# Antibody substitutions against glutathione peroxidase

The target is glutathione peroxidase: MSLYNTQIKTIKGDTTTLGAYQGKVLLIVNVASKCGLTPQYAELEALYKAQAANGLEILGFPCNQFLGQEPGSEDEIQQFCSLTYDVTFPLFSKLEVNGAGRHPLYQQLIAAQPLATANPGGQLKEKLGAKDLLPANDSDIMWNFEKFLVGKNGEVIARFAPDVSVTSELFQAALSKALA

The starting Fv, numbered sequentially along each chain, is: VH: DVQLQESGPSLVKPSQTLSLTCSVTGDSITSHFWSWIRKFPGNRLEYMGYVADEGITLYNPSLKSRISITRDTSKNQYYLDLNSVTTEDTATYYCANGFFEYWGQGTLVTVSA VL: DIVLTQSPATLSVTPGNSVSLSCRASQSEYSYFHWYQQKSHESPRLLIKFTKHLTSGIPSRFSGSGSGTDFTLSINSVETEDFGMYFCQQQDLFFPTFGGGTKLEIK

All structures and binding outcomes here come from a prediction model, and none has been measured.

## Around the target's K34 and P71

The first mutant is VH H32E/A52T/G55D. H32 rests against target P71, A52 grazes target L67 and G68, and G55 has no steady contact. Predicted affinity is about unchanged, so the starting design remains the baseline. E32 forms a salt bridge with target K34 but also sits near target E76, where repulsion may cancel the gain. T52 and D55 contribute little direct contact.

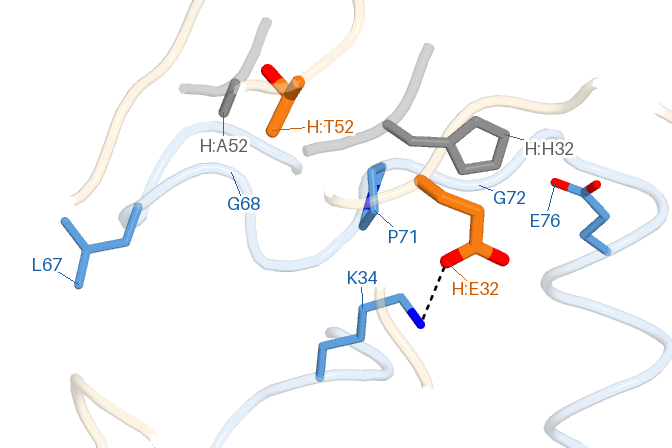
VH H32E/A52T near target K34, G68, P71 and E76, with old side chains gray, new ones orange and target residues blue. Each close-up shows one of several predicted models, with close polar atoms joined by dashes; the discussion ignores those that don't recur across predictions.

VH F99Y with VL Y32R/F50L changes a set of aromatics. F99 lies against target K34 and P71, Y32 against K34–G36 and P39, and F50 against T38, F80 and T84. Predicted binding is far weaker. The model cannot place this mutant confidently, so contacts offer no explanation, though losing broad ring surfaces is a plausible cause.

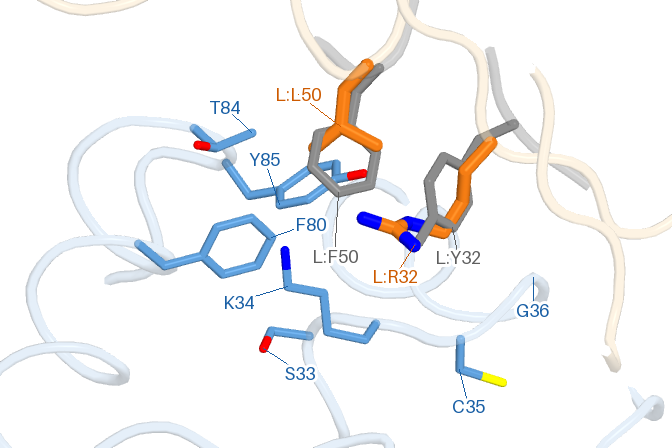
VL Y32R/F50L beside target K34, C35, F80 and T84.

## The L37 and L124–L133 surface

In VL Y30F/L93R/F94I, the original Y30 packs against target L37, Q123, L124, K127 and D163, hydrogen bonding to D163 and the Q123 backbone. L93 contacts target L37, L124 and K127, while F94 spans L67, K127, L128, K131 and L133. Predicted affinity falls sharply, and no reliable pose emerges. Removing the hydroxyl, shrinking F94 and putting arginine among leucines and a lysine could each contribute.

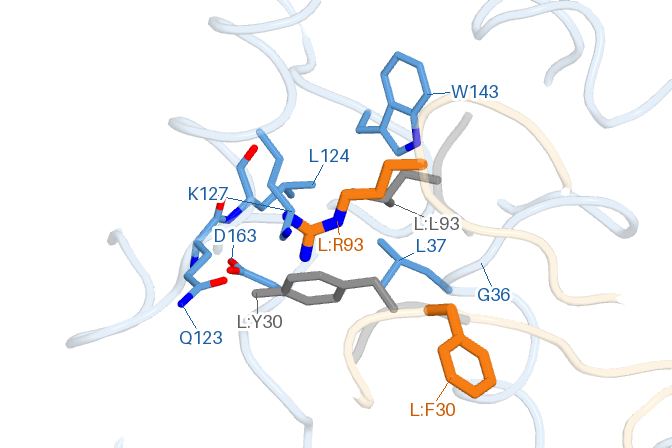
VL L93R/Y30F laid onto the baseline pose, near target L37, L124, K127 and D163.

VH F33Q/Y50W with VL Y30N alters that tyrosine again, along with F33, which touches target K34 and P71, and Y50, which hydrogen bonds to the target L67 backbone. The combination is predicted to impair binding severely. Its placement is uncertain, but asparagine is probably too short to replace both the packing and the polar reach of Y30.

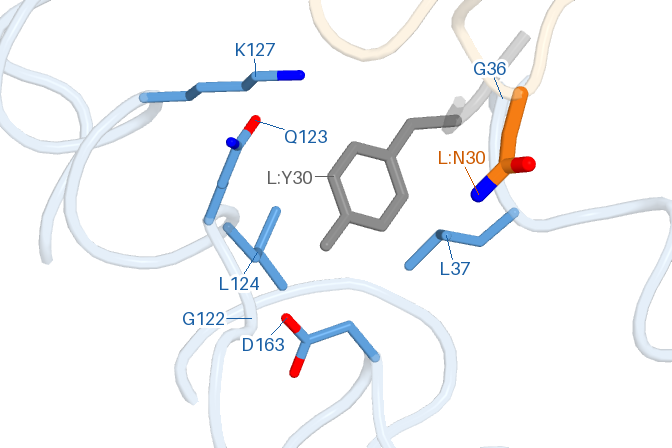
VL Y30N with target L37, Q123, K127 and D163.

VH L58M with VL F94L replaces a leucine that only brushes target L67 and the ring lying across target K127–L133. Predicted binding is much weaker, again without a trustworthy pose. Both mutants with an aliphatic residue at VL 94 fare badly, suggesting a need for the larger ring, although neither isolates it.

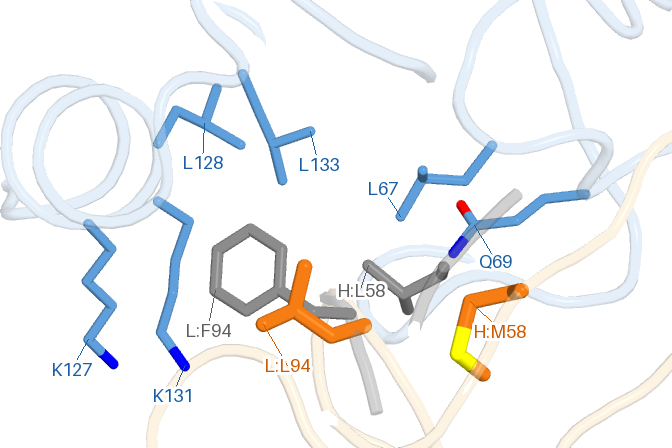
VL F94L and VH L58M near target L67, K127, L128 and L133.

VH I56Y with VL Y30F/F50I changes the residues facing target L67, Q123/D163 and T38/F80/T84, respectively. Predicted affinity falls. F30 keeps most of its packing but loses the hydrogen bonds, I50 packs only against target Y85, and Y56 just grazes target N64. The backbone bond from VL S31 to target G36 also disappears. The missing hydroxyl likely matters, but shares the blame.

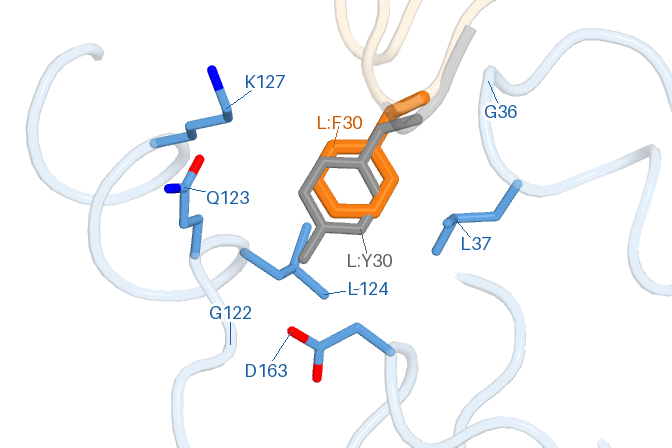
VL Y30F beside target L37, Q123 and D163.

## The K34–G36 and L67–P71 loops

VH A52T with VL Q91R concerns light contacts: A52 with target L67 and G68, and Q91 with target K34, G36 and Q69. Predicted binding holds level, and the baseline stays. R91 hydrogen bonds to the target K34 backbone, perhaps too exposed a bond to add much, while T52 only skims target G68.

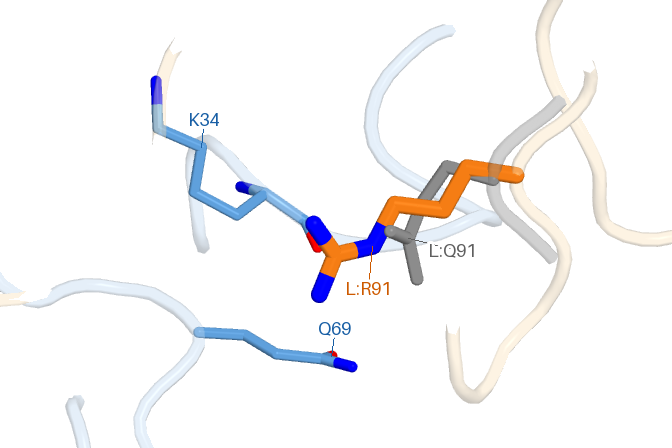
VL Q91R near target K34 and Q69.

VH H32E/F33P with VL Q91R revisits H32, on target P71, and the lightly engaged Q91, and replaces the F33 ring on target K34 and P71. Predicted affinity rises greatly, making this the new baseline. E32 rests on target P71, P33 and R91 make only glancing contacts, and the unchanged VH E101 gains a salt bridge with target K34. VH Y50 loses its bond to target L67, and VH I56 its packing there.

Proline may stiffen the loop or make room around the lysine. H32E and Q91R each appeared in neutral mutants, which points toward F33P, but the combination may be what counts.

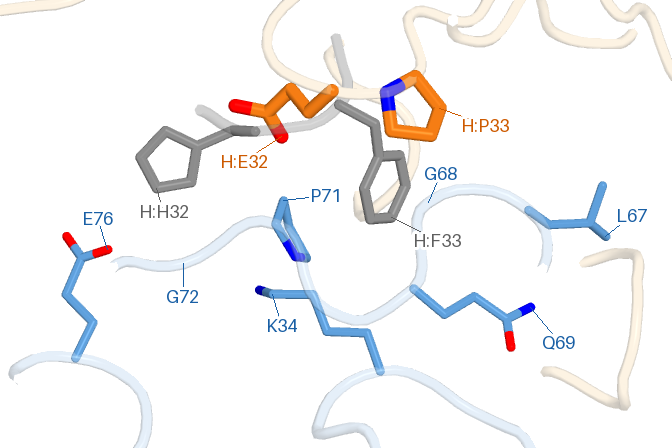
VH F33P/H32E near target K34, G68 and P71.

Next is VH L58I with VL T55E. L58 now packs against target L67, and T55 has no lasting contact. The pair is predicted to improve binding and is carried forward. I58 stays on target L67, VH Y50 regains its bond to that residue's backbone, and E55 makes no steady contact. The branched isoleucine may seat the loop better, though the contacts leave the cause open.

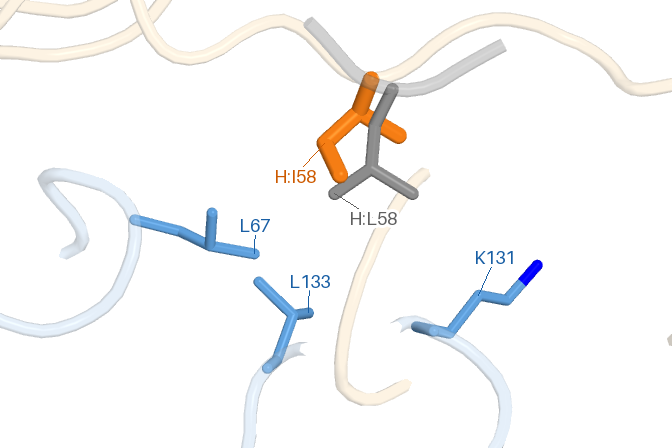
VH L58I with target L67, K131 and L133.

VH I58Y with VL D92K/L93P changes I58 on target L67, D92 at the edge of target G36, and L93, which adds a backbone bond with target Q69 to its packing. Predicted affinity drops steeply, with no dependable pose. Proline lacks a backbone NH and leucine's reach, so it could disrupt this loop; the charge reversal and bulkier tyrosine may also hurt.

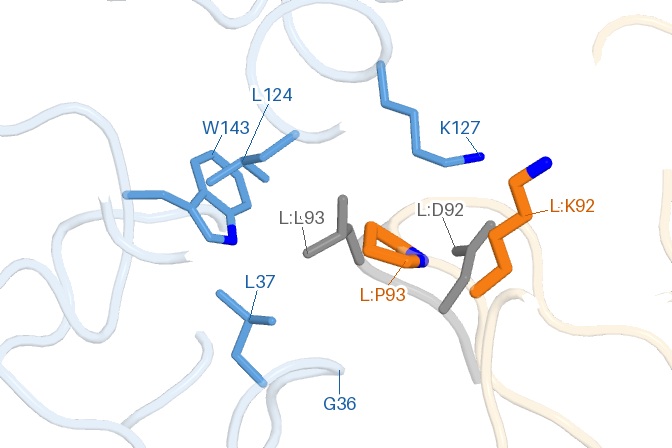
VL L93P/D92K overlaid on the baseline pose, near target G36, L37, L124 and K127.

In VH Y50V with VL S31D/R91T, the old Y50 packs against and hydrogen bonds to target L67, S31 pairs backbones with target G36, and R91 grazes target K34 and G36. Binding is predicted to be far weaker. V50 and T91 make no steady contact, D31 loses the backbone bond, and VH I58 leaves target L67. Loosening both target loops at once probably explains the decline.

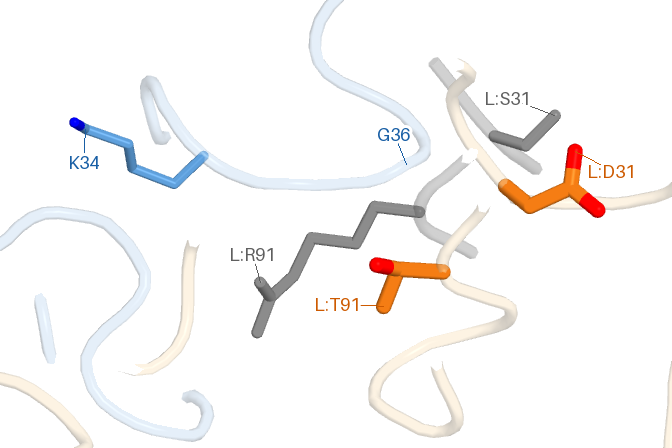
VL S31D/R91T beside target K34 and G36.

VH A52T/E54D with VL P96A includes just one residue in steady contact, A52 on target L67. Predicted binding is stronger, and this becomes the baseline. T52 keeps that contact and VH I56 returns to it, although VH Y50 loses its hydrogen bond. D54 and A96 have no steady partners. Better packing around target L67 may help, but A52T appeared in neutral mutants earlier, so indirect effects on loop shape are also plausible.

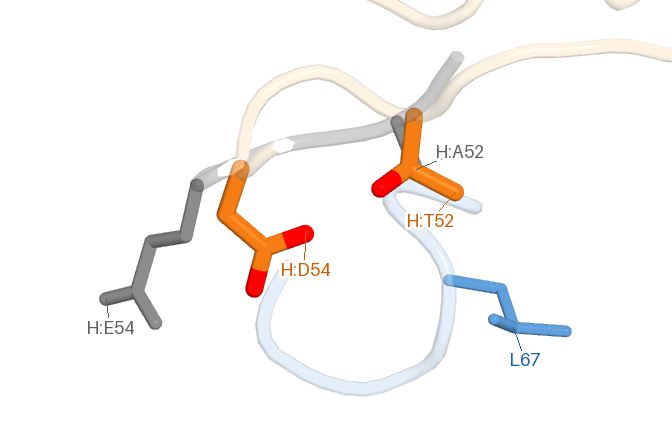
VH A52T/E54D near target L67.

## The aromatic contacts from L37 to Y85

VH F99Y with VL Y30W/L93H replaces F99 on target K34, Q69 and P71, Y30 with its bonds to target Q123 and D163, and L93 on target L37, L124 and K127. Predicted affinity falls a long way. W30 shifts toward target P39, Q40 and E43 and loses those bonds, H93 trades target K127 for W143, and Y99 bonds to the target G68 backbone. The new contacts apparently cannot replace the tyrosine's, though no substitution is isolated.

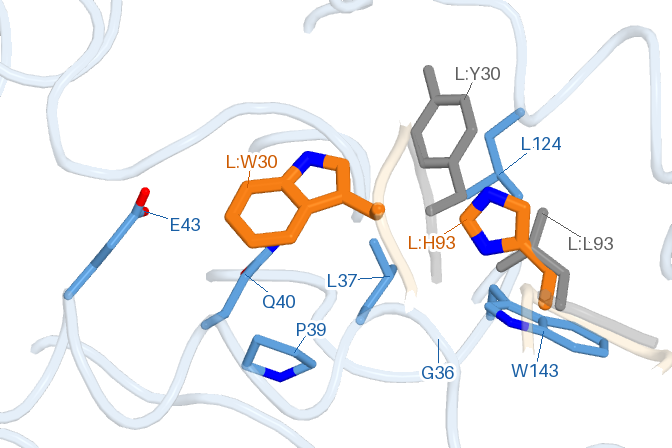
VL Y30W/L93H among target L37, P39, E43 and W143.

VH D53Y with VL Y32R/F50Y changes D53, which skims target N64, L67 and G68; Y32, on target K34, C35 and P39; and F50, on target T38, F80, T84 and Y85. This is predicted to impair binding greatly. Each new side chain hydrogen bonds to target backbone: Y53 at N64, R32 at K34 and C35, and Y50 at S33. However, these positions lose target P39, T38 and Y85, and the VL S31 bond to target G36 breaks. The added polar bonds probably fail to repay the disturbed fit.

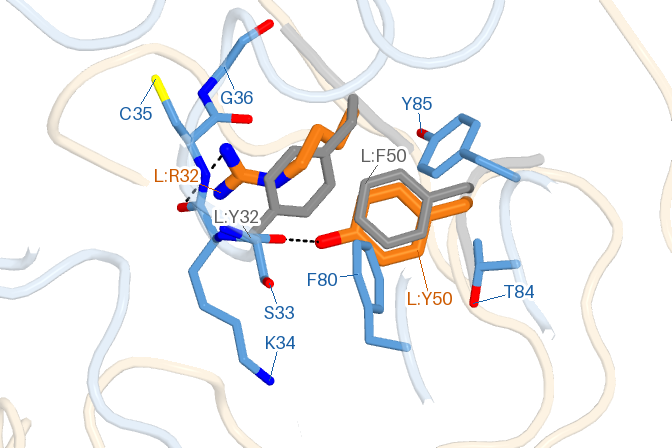
VL F50Y/Y32R near target S33, K34, C35, F80 and T84.

## What the target asks of a binder

The best design carries VH H32E/F33P/A52T/E54D/L58I and VL T55E/Q91R/P96A, and is predicted to bind far more strongly than the start: VH: DVQLQESGPSLVKPSQTLSLTCSVTGDSITSEPWSWIRKFPGNRLEYMGYVTDDGITIYNPSLKSRISITRDTSKNQYYLDLNSVTTEDTATYYCANGFFEYWGQGTLVTVSA VL: DIVLTQSPATLSVTPGNSVSLSCRASQSEYSYFHWYQQKSHESPRLLIKFTKHLESGIPSRFSGSGSGTDFTLSINSVETEDFGMYFCQQRDLFFATFGGGTKLEIK

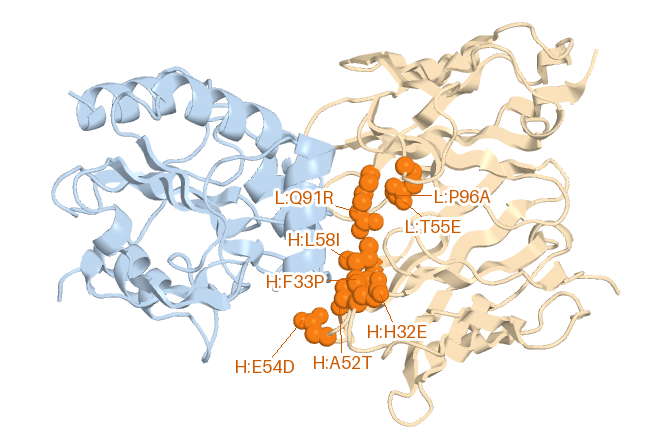
The final complex, with the target pale blue, the binder pale orange and substituted side chains as orange spheres.

The predictions favor keeping the VL core intact. Y30 supplies both a ring and a hydroxyl for target Q123 and D163. Y32 covers target K34, C35 and P39, F50 meets the F80–Y85 helix, and L93 and F94 provide nonpolar bulk from target L37 to L133. Backbone bonds from VL S31 to target G36 and VL L93 to target Q69 complete the fit, along with VL H53 bonding to target T84.

On VH, they favor F99 against target K34 and P71, acidic E101 paired with that lysine, proline at 33 alongside E32, and compact branched residues at 52, 56 and 58 around target L67.

They disfavor shrinking the central aromatics, replacing VL Y30, putting charge or proline at VL 93, and trading packing for extra hydrogen bonds. Every mutant combines substitutions, so these preferences are firmer for groups of positions than for any single residue.